Shaping a nanobody against a ChrR cupin-like domain

The target, a ChrR cupin-like domain protein from Gammaproteobacteria: MIIPFMKENIKWSKTPFSGVEFCWLSEKTENGRTAILKFDDHAELPLHNHPGWEQIYVLEGRLQINSEIYKTNDFALIEGKTDHSILALEPSKYITISQIEGVNIIE

The starting binder, a nanobody: EVQLVESGGGLVQAGGSLRLSCAASGSILDVYMMGWYRQAPGKQRVVVASILTGGGLIYSNSVKGRFTISRDNAKNTVYLQMNSLKPEDTAVYYCWLADMGDDDYWGQGTQVTVSS

Backbone model:
Amino acid sequence: MIIPFMKENIKWSKTPFSGVEFCWLSEKTENGRTAILKFDDHAELPLHNHPGWEQIYVLEGRLQINSEIYKTNDFALIEGKTDHSILALEPSKYITISQIEGVNIIE
Amino acid sequence: EVQLVESGGGLVQAGGSLRLSCAASGSILDVYMMGWYRQAPGKQRVVVASILTGGGLIYSNSVKGRFTISRDNAKNTVYLQMNSLKPEDTAVYYCWLADMGDDDYWGQGTQVTVSS
């Protein structure tokens, strides 16, 4: 069974973090869930982690994830429970696949 | 217009529990996100817990495992079950709601005080 999601159906939803919005591209399954994220210029996700791994593929822009800068077509696998922050150095978008739902904000 | 009403705060001993409620009233026909922030004296308002549109949970590490956020979509109400309360949890707790528009809505806050 193929479950389509066409780009025309993207509806940006807010997050608790100013300038960061998202859209679920798939439903939650035992094998993860896919979202697209959109960052305004200099918007950021603060230091956080997830219980499982996360895979990030950058669609456009420039994002600093911890100490490295990721640009269009760059990829990161973030192992479960790894602390990371994300800062957009310009307006940016990426697709993420998260193995296990949940975000733990490090204060 | 949307209004948010928090309830359930108060004074409680360390180790105790409270359940906060936040009811949204008004015409909210679109998909929306709800959550809880808190502000301790002299500190900035920070996120405690949130339920994202379409699911997905966010918790601060300081409350994970002790607090549980839940939502009743039929009543447009979000809850925060706060267990194993600590003096560090003392703050004004604010409900917030973000819909598809540019508008964020905030409650007036409810005081939670945890005595040692």
């Amino acid at each position: 069974m193929i479950i389509p999601f066409m780009k025309e159906n993207i509806k940006w939803s807010k997050t608790p973090f100013s300038g960061v919005e998202f859209c679920w591209l798939s439903e939650k399954t035992e094998n993860g869930r896919t979202a697209i994220l959109k960052f305004d210029d200099h918007a950021e996700l603060p230091l956080h982690n997830h219980p499982g791994w996360e895979q990030i593929y950058v669609l456009e822009g420039r994002l600093q994830i911890n100490s490295e800068i990721y640009k269009t077509n760059d990829f990161a696998l973030i192992e479960g429970k790894t602390d990371h922050s994300i800062l957009a150095l310009e307006p940016s978008k990426y697709i993420t696949i998260s193995q296990i739902e949940g975000v733990n904000i490090i204060e | 217009e949307v209004q948010l009403v928090e309830s359930g705060g108060g004074l409680v001993q360390a180790g105790g529990s409270l359940r906060l409620s936040c009811a949204a009233s008004g015409s909210i026909l679109d998909v929306y996100m709800m959550g809880w922030y808190r502000q301790a004296p002299g500190k900035q308002r920070v996120v405690v817990a949130s339920i994202l549109t379409g699911g997905g949970l966010i918790y601060s590490n300081s409350v994970k495992g002790r607090f549980t956020i839940s939502r009743d979509n039929a009543k447009n109400t979000v809850y925060l079950q706060m267990n194993s309360l600590k003096p560090e949890d003392t703050a004004v707790y604010y409900c917030w709601l973000a819909d598809m528009g540019d508008d964020d809505y905030w409650g007036q806050g409810t005081q939670v005080t945890v005595s040692s």

The site takes in the target's Lys11 to Phe17 loop, its strand residues Glu21, Phe22, Trp24 and Arg33, and its tail from Glu101 to Glu107. Numbering runs sequentially along each chain, without an antibody scheme. All structures and binding effects here are computed estimates that only experiments could confirm. Each step makes swaps in the current lead, the best binder so far.

1. In CDR2, the backbone of Gly56 hydrogen-bonds to the target's Glu101. Is G56F likely to hurt the interaction? Yes, predicted binding weakens. The ring lies against the target's Trp24, Glu101, Gly102 and Val103, but backbone bonds to its Glu101 and Arg33 disappear, perhaps outweighing that gain here.

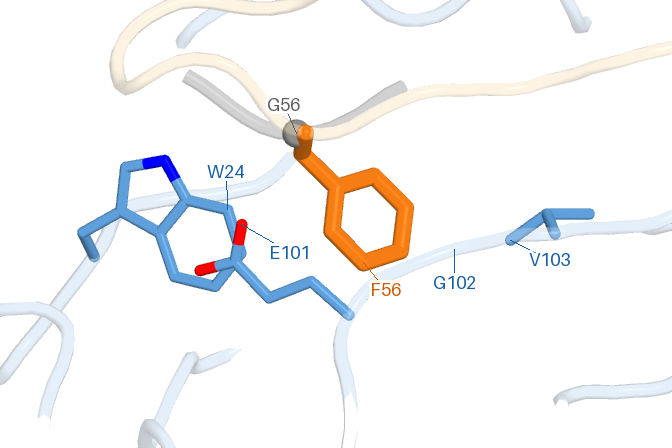
G56F beside the target's Trp24, Glu101, Gly102 and Val103, with the old side chain gray, the new one orange and target residues blue. Throughout, dashed lines are the polar contacts of just the one model drawn; a bond that most other predictions lack is treated as absent in the text.

2. In CDR3, Met100 rests against the target's Lys11, and Asp102 makes a backbone bond to its Lys14. Suppose we claim that M100D with D102N binds about as well as the current lead. True or false? False; predicted binding improves, and both swaps stay. Asp100 forms a salt bridge with that Lys11, while Asn102 keeps the backbone bond. Charge pairing may help, though neither swap is tested alone.

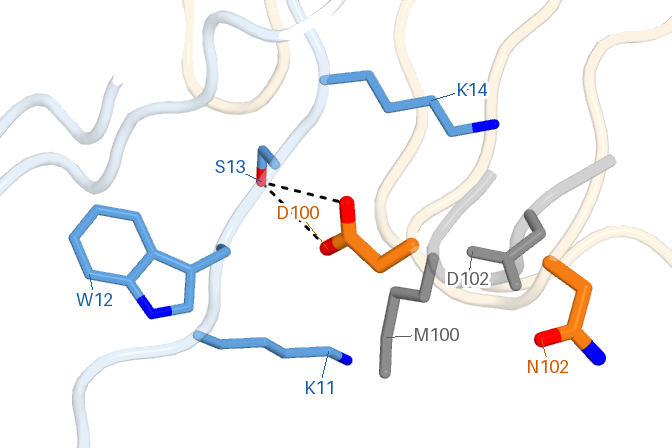
M100D and D102N with the target's Lys11 to Lys14.

3. Gly55 bonds through its backbone to the target's Trp24, Asp103 grazes its Lys14, and Asp99 has no steady partner. True or false: G55P, D99N and D103E would outperform the current lead? False; they are predicted to do far worse. The binder's 53 to 55 turn loses its bonds to the target's Trp24 and Arg33, possibly because rigid proline distorts it.

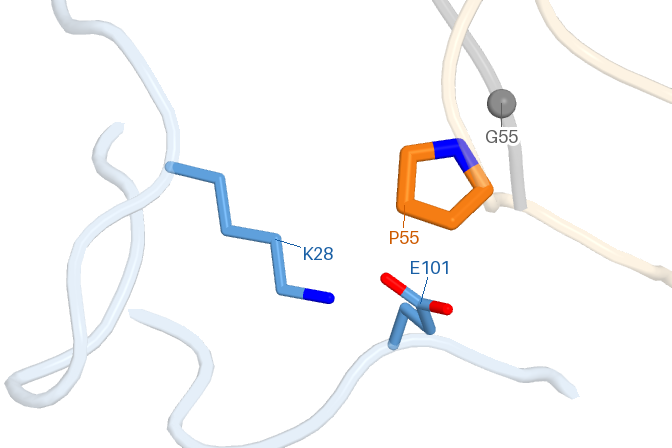
G55P near the target's Lys28 and Glu101, with the old binder laid onto the new pose.

4. The backbone of Gly54 bonds to the target's Arg33, and that of Tyr59 pairs with its Val103 and Ile105. Do G54T and Y59W give better affinity? No, predicted affinity is much poorer. Trp59 keeps the pairing and Thr54 bonds to the target's Trp24, but the binder's Thr53 loses its hold, so a disturbed turn is one possible cause.

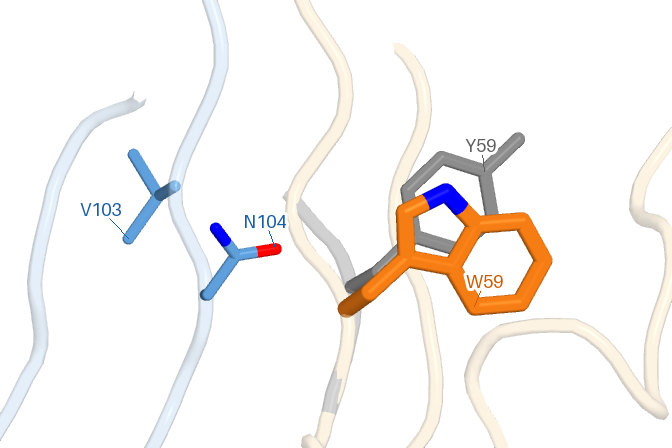
Y59W with the target's Val103 and Asn104.

5. Thr53 touches the target's Ser13 and makes a backbone bond to its Trp24, while Asp100 pairs with its Lys11. Do T53I and D100N leave affinity intact? No, computed affinity drops sharply. Ile53 finds no steady partner, uncharged Asn100 loses the salt bridge, and CDR2's backbone bonds to the target's Glu101 vanish. The blame cannot be divided.

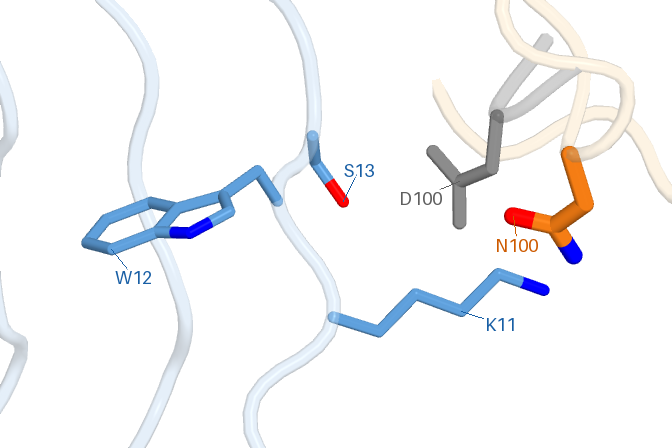
D100N with the target's Lys11, Trp12 and Ser13.

6. Take Thr53 again, along with Trp96, which sits against the target's Pro16. Which binds more tightly, the current lead or a variant with T53H and W96V? Neither; they look equivalent in prediction, so the lead stands. His53 keeps the backbone bond to the target's Trp24, while Val96 loses contact and the Asp100 salt bridge goes. The contacts don't explain why this costs so little.

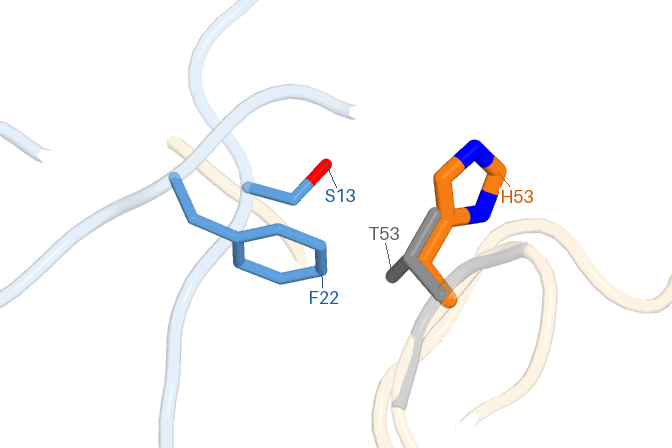
T53H with the target's Ser13 and Phe22.

7. Gly56 still bonds to the target's Glu101, and Ala98 touches its Lys14. Would G56F with A98V hurt the interaction? No, the pair is predicted to help, and we keep it. Phe56 covers the same patch as in step 1, Val98 takes over the lysine contact, and the binder's Asp100 adds a backbone bond to the target's Lys11. The ring's value may depend on CDR3, which differs from step 1 at three positions.

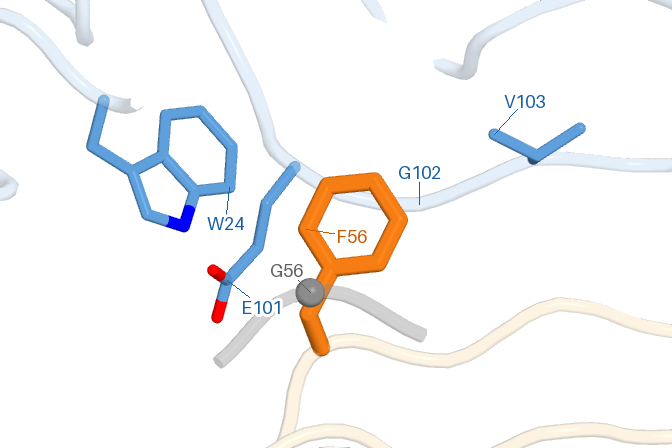
G56F with the target's Trp24 and Glu101 to Val103.

8. In CDR1, Met33 lies against the target's Thr15 and Pro16. Is it true that M33N binds about as well as the current lead? No, it is predicted to bind better and is carried forward. Asn33 hydrogen-bonds to the target's Ser13 and Lys14 backbone, and the binder's Thr53 regains its backbone bond to the target's Trp24, lost in step 7. A short amide seems to suit this polar loop edge better than methionine.

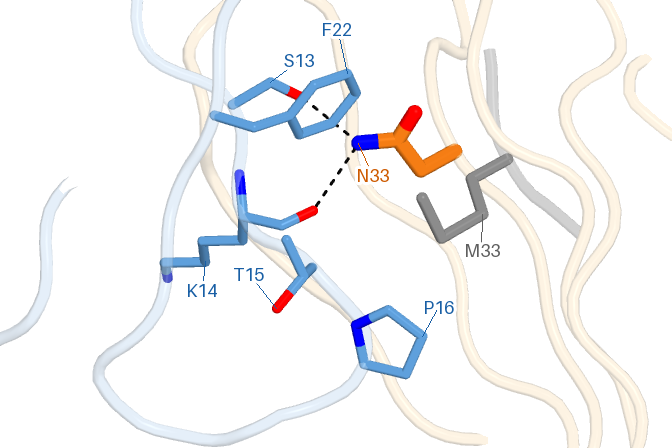
M33N with the target's Ser13 to Pro16 and Phe22.

9. Tyr32 bonds to and leans on the target's Lys11, Thr53 bonds to its Trp24, and Met34 has no steady contact. True or false: Y32I, M34A and T53S would outperform the current lead? True, by prediction, and all three stay. Ser53 preserves threonine's bonds, Ala34 remains out of contact, and Ile32 only brushes the target's Ser13. The binder's Asp100 recovers its salt bridge, perhaps because tyrosine no longer crowds the lysine, but no single swap can take the credit.

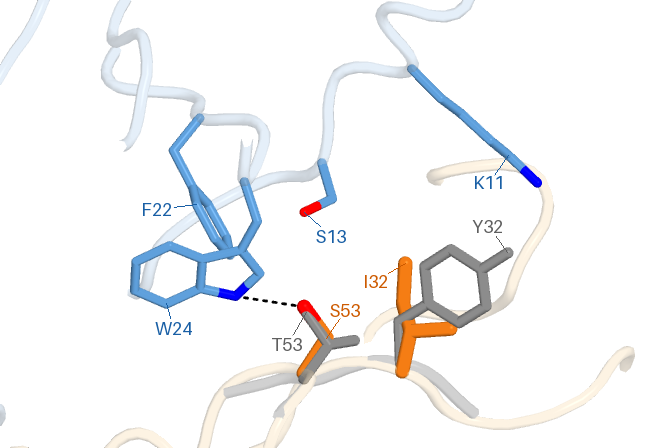
T53S and Y32I with the target's Lys11, Ser13, Phe22 and Trp24.

10. Phe56 covers the target's Trp24 and Glu101 to Val103, and Asp100 holds its Lys11. Do F56Y and D100G improve affinity? No, predicted affinity is about equal, and neither is kept. Tyr56 covers the same patch, while Gly100 lets go entirely, suggesting that the salt bridge is dispensable here.

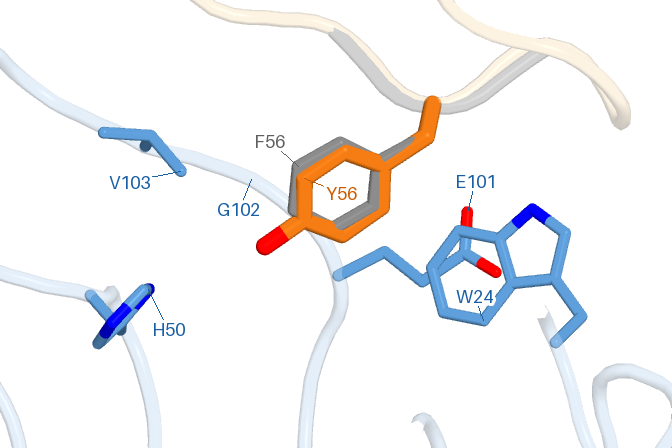
F56Y with the target's Trp24, His50 and Glu101 to Val103.

11. Ser50 touches the target's Pro16, and Leu57 pairs backbones with its Val103. Does affinity survive S50N and L57V intact? No, it is predicted to fall. Both contacts persist, but the binder's Val47 shifts from the target's Phe17 to its Ile105. A larger residue at 50 may crowd the interface, though the evidence is thin.

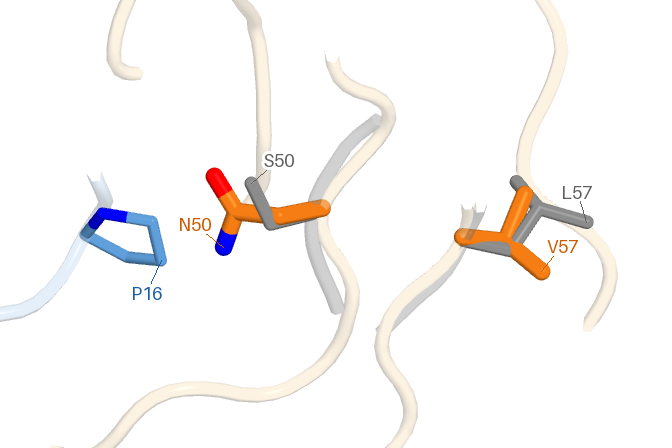
S50N and L57V with the target's Pro16.

12. Ser53 bonds to the target's Trp24, and Asn102 now engages its Trp12, Ser13, Lys14 and Glu21. Which binds more tightly, the current lead or S53P with N102G? The lead, by a wide predicted margin. Pro53 meets the target's Phe22, but only backbone bonds survive from the old contacts at either position. The missing side-chain hydrogen bonds probably account for the loss.

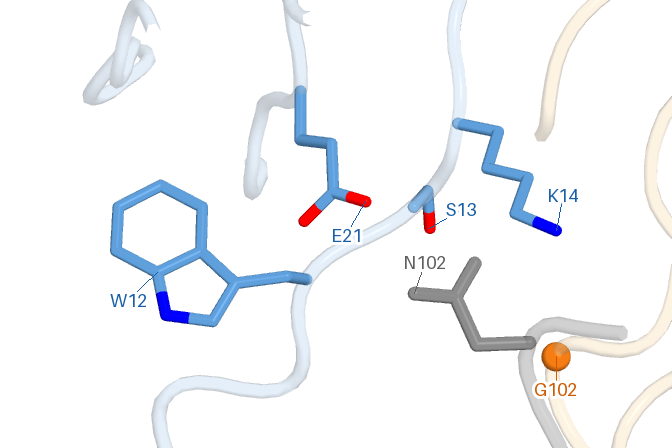
N102G with the target's Trp12, Ser13, Lys14 and Glu21.

13. Ile58 nestles among the target's Pro16, Phe17, Val103 and Ile105, Gly54 skims its Arg33, and Val98 touches its Lys14. Are G54F, I58A and V98F likely to hurt? Yes, badly, in the prediction. Phe54 finds no partner, Phe98 adds contact with the target's Ser13, and Ala58 reaches only its Val103. An emptied hydrophobic pocket is a plausible contributor.

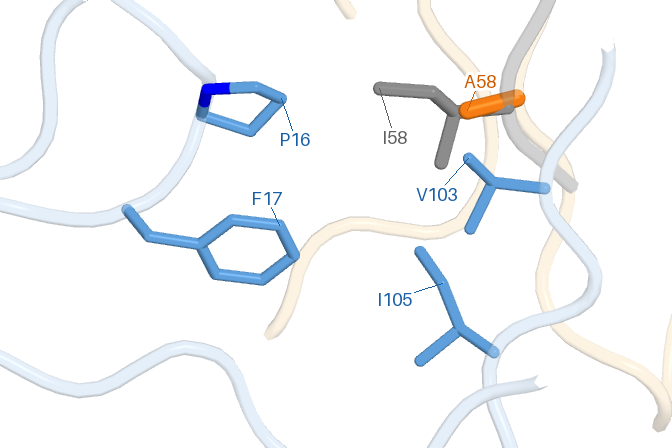
I58A with the target's Pro16, Phe17, Val103 and Ile105.

14. Now change only Ile58, in that same pocket. Can we claim that I58K binds about as well as the current lead? No, predicted binding is far worse. Of the four target residues, lysine reaches only Val103. A flexible, charged chain apparently cannot replace a branched hydrophobic one here.

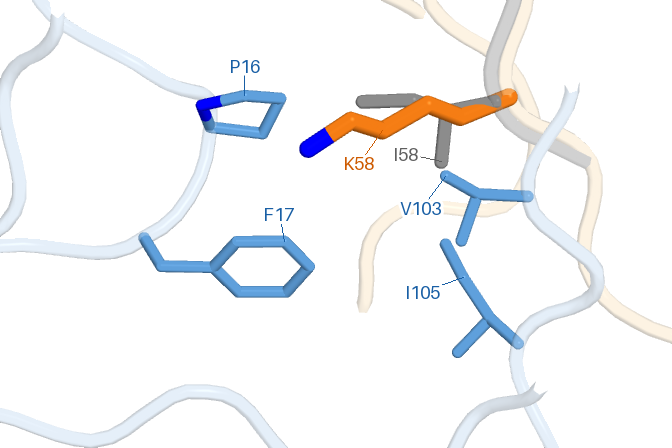
I58K with the target's Pro16, Phe17, Val103 and Ile105.

15. Tyr59 pairs backbones with the target's Val103 and Ile105, and Asp103 grazes its Lys14. True or false: Y59P with D103F would outperform the current lead? False; it is expected to underperform. Phe103 remains marginal, while the binder's backbone pairing fails at both 59 and 57. Proline lacks an amide hydrogen, which likely breaks this strand-like join.

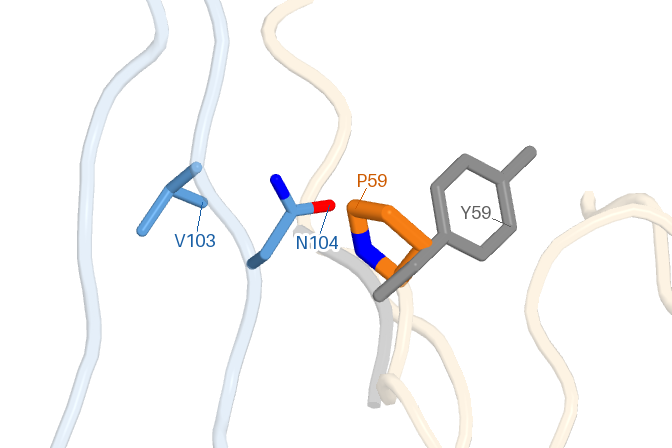
Y59P with the target's Val103 and Asn104.

16. Ser50 touches the target's Pro16, Ser53 bonds to its Trp24, and Phe56 covers its Trp24 and Glu101 to Val103. Do S50D, S53F and F56Y raise affinity? No, predicted affinity is far poorer. Tyr56 keeps its contacts, but Phe53 loses serine's side-chain bond, and the binder's Val47 and Ile58 slip from the target's Pro16 and Phe17, respectively. Asp50 may be placing a charge against a nonpolar surface.

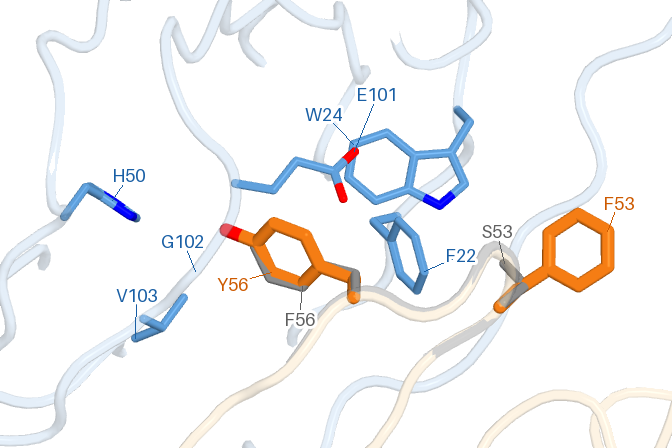
F56Y and S53F with the target's Phe22, Trp24, His50 and Glu101 to Val103.

17. Ile32 and Gly54 only brush the target's Ser13 and Arg33, respectively. Do I32L and G54R leave affinity intact? Yes, predicted affinity holds, and the lead is unchanged. Leu32 stays peripheral. Arg54 lies against the target's Trp24 and forms a salt bridge with its Glu27, but also approaches its positive Arg33, so attraction and repulsion may cancel.

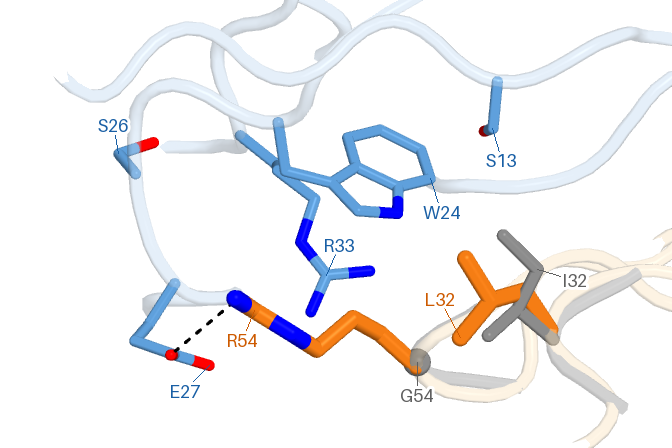
G54R and I32L with the target's Ser13, Trp24, Glu27 and Arg33.

18. Return to Ser50, beside the target's Pro16, and Leu57, paired with its Val103. Which binds more tightly, the current lead or S50L with L57V? The lead is predicted to, by far. Leu50 reaches the target's Pro16 and Phe17, but the binder's Ile58 loses both, and Val57 loses the backbone pairing. Since Val57 kept that pairing in step 11, crowding by leucine is a reasonable inference.

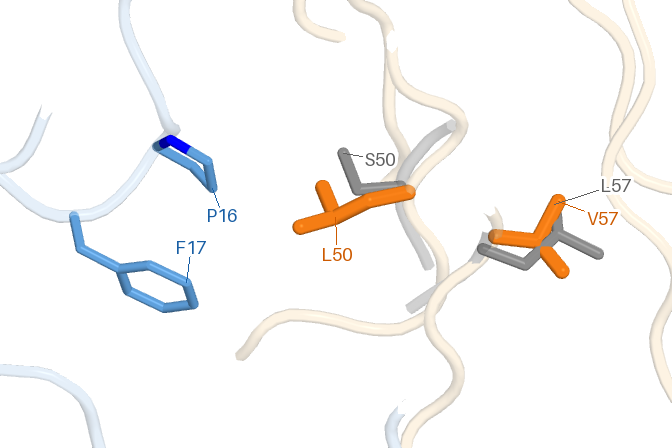
S50L and L57V with the target's Pro16 and Phe17.

19. Phe56 lies over the target's Trp24 and Glu101 to Val103. Would F56Y alone hurt the interaction? No, predicted binding stays about the same, and phenylalanine remains. Tyrosine makes the same contacts, so its hydroxyl seems to add little. That points to positions 50 and 53 for the loss in step 16.

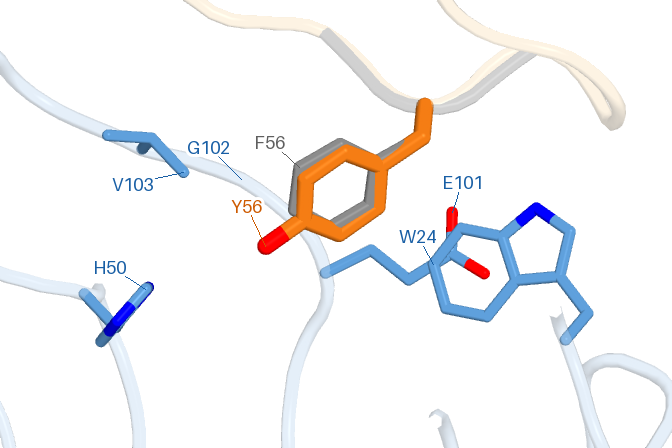
F56Y with the target's Trp24, His50 and Glu101 to Val103.

The best design comes from step 9, carries Y32I, M33N, M34A, T53S, G56F, A98V, M100D and D102N, and is predicted to bind far better than the start.

Its sequence: EVQLVESGGGLVQAGGSLRLSCAASGSILDVINAGWYRQAPGKQRVVVASILSGGFLIYSNSVKGRFTISRDNAKNTVYLQMNSLKPEDTAVYYCWLVDDGNDDYWGQGTQVTVSS

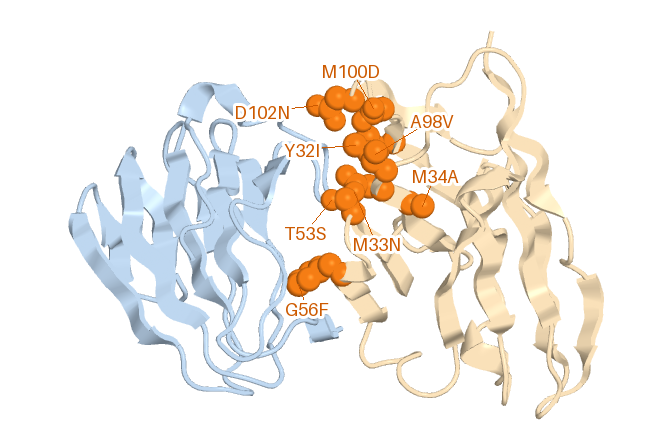
The final complex, with the target pale blue, the binder pale orange and side chains that differ from the start as orange spheres.

So what does this target want? The predictions favor a branched hydrophobic residue, Ile58, in the pocket formed by the target's Pro16, Phe17, Val103 and Ile105, with a small Ser50 nearby. The binder's backbone at 57, 59 and 61 should pair with the target's tail, while Ser60 and Ser62 bond to its Glu107. Either phenylalanine or tyrosine at 56 can cover the target's Trp24, although the ring was part of a gain only alongside CDR3 changes.

Along the target's Lys11 to Lys14 loop, the predictions favor polar partners: Asn33, the swap most clearly helpful by itself, and Asn102, with Asp104 pairing with the lysine at 14. Ser53 offers a small hydroxyl to the target's Trp24, while the Asp100 salt bridge appears optional. They argue against charge at 58 and, less firmly because other swaps came along, against shrinking 58, enlarging 50, removing the side chain at 102, or putting proline at 53, 55 or 59.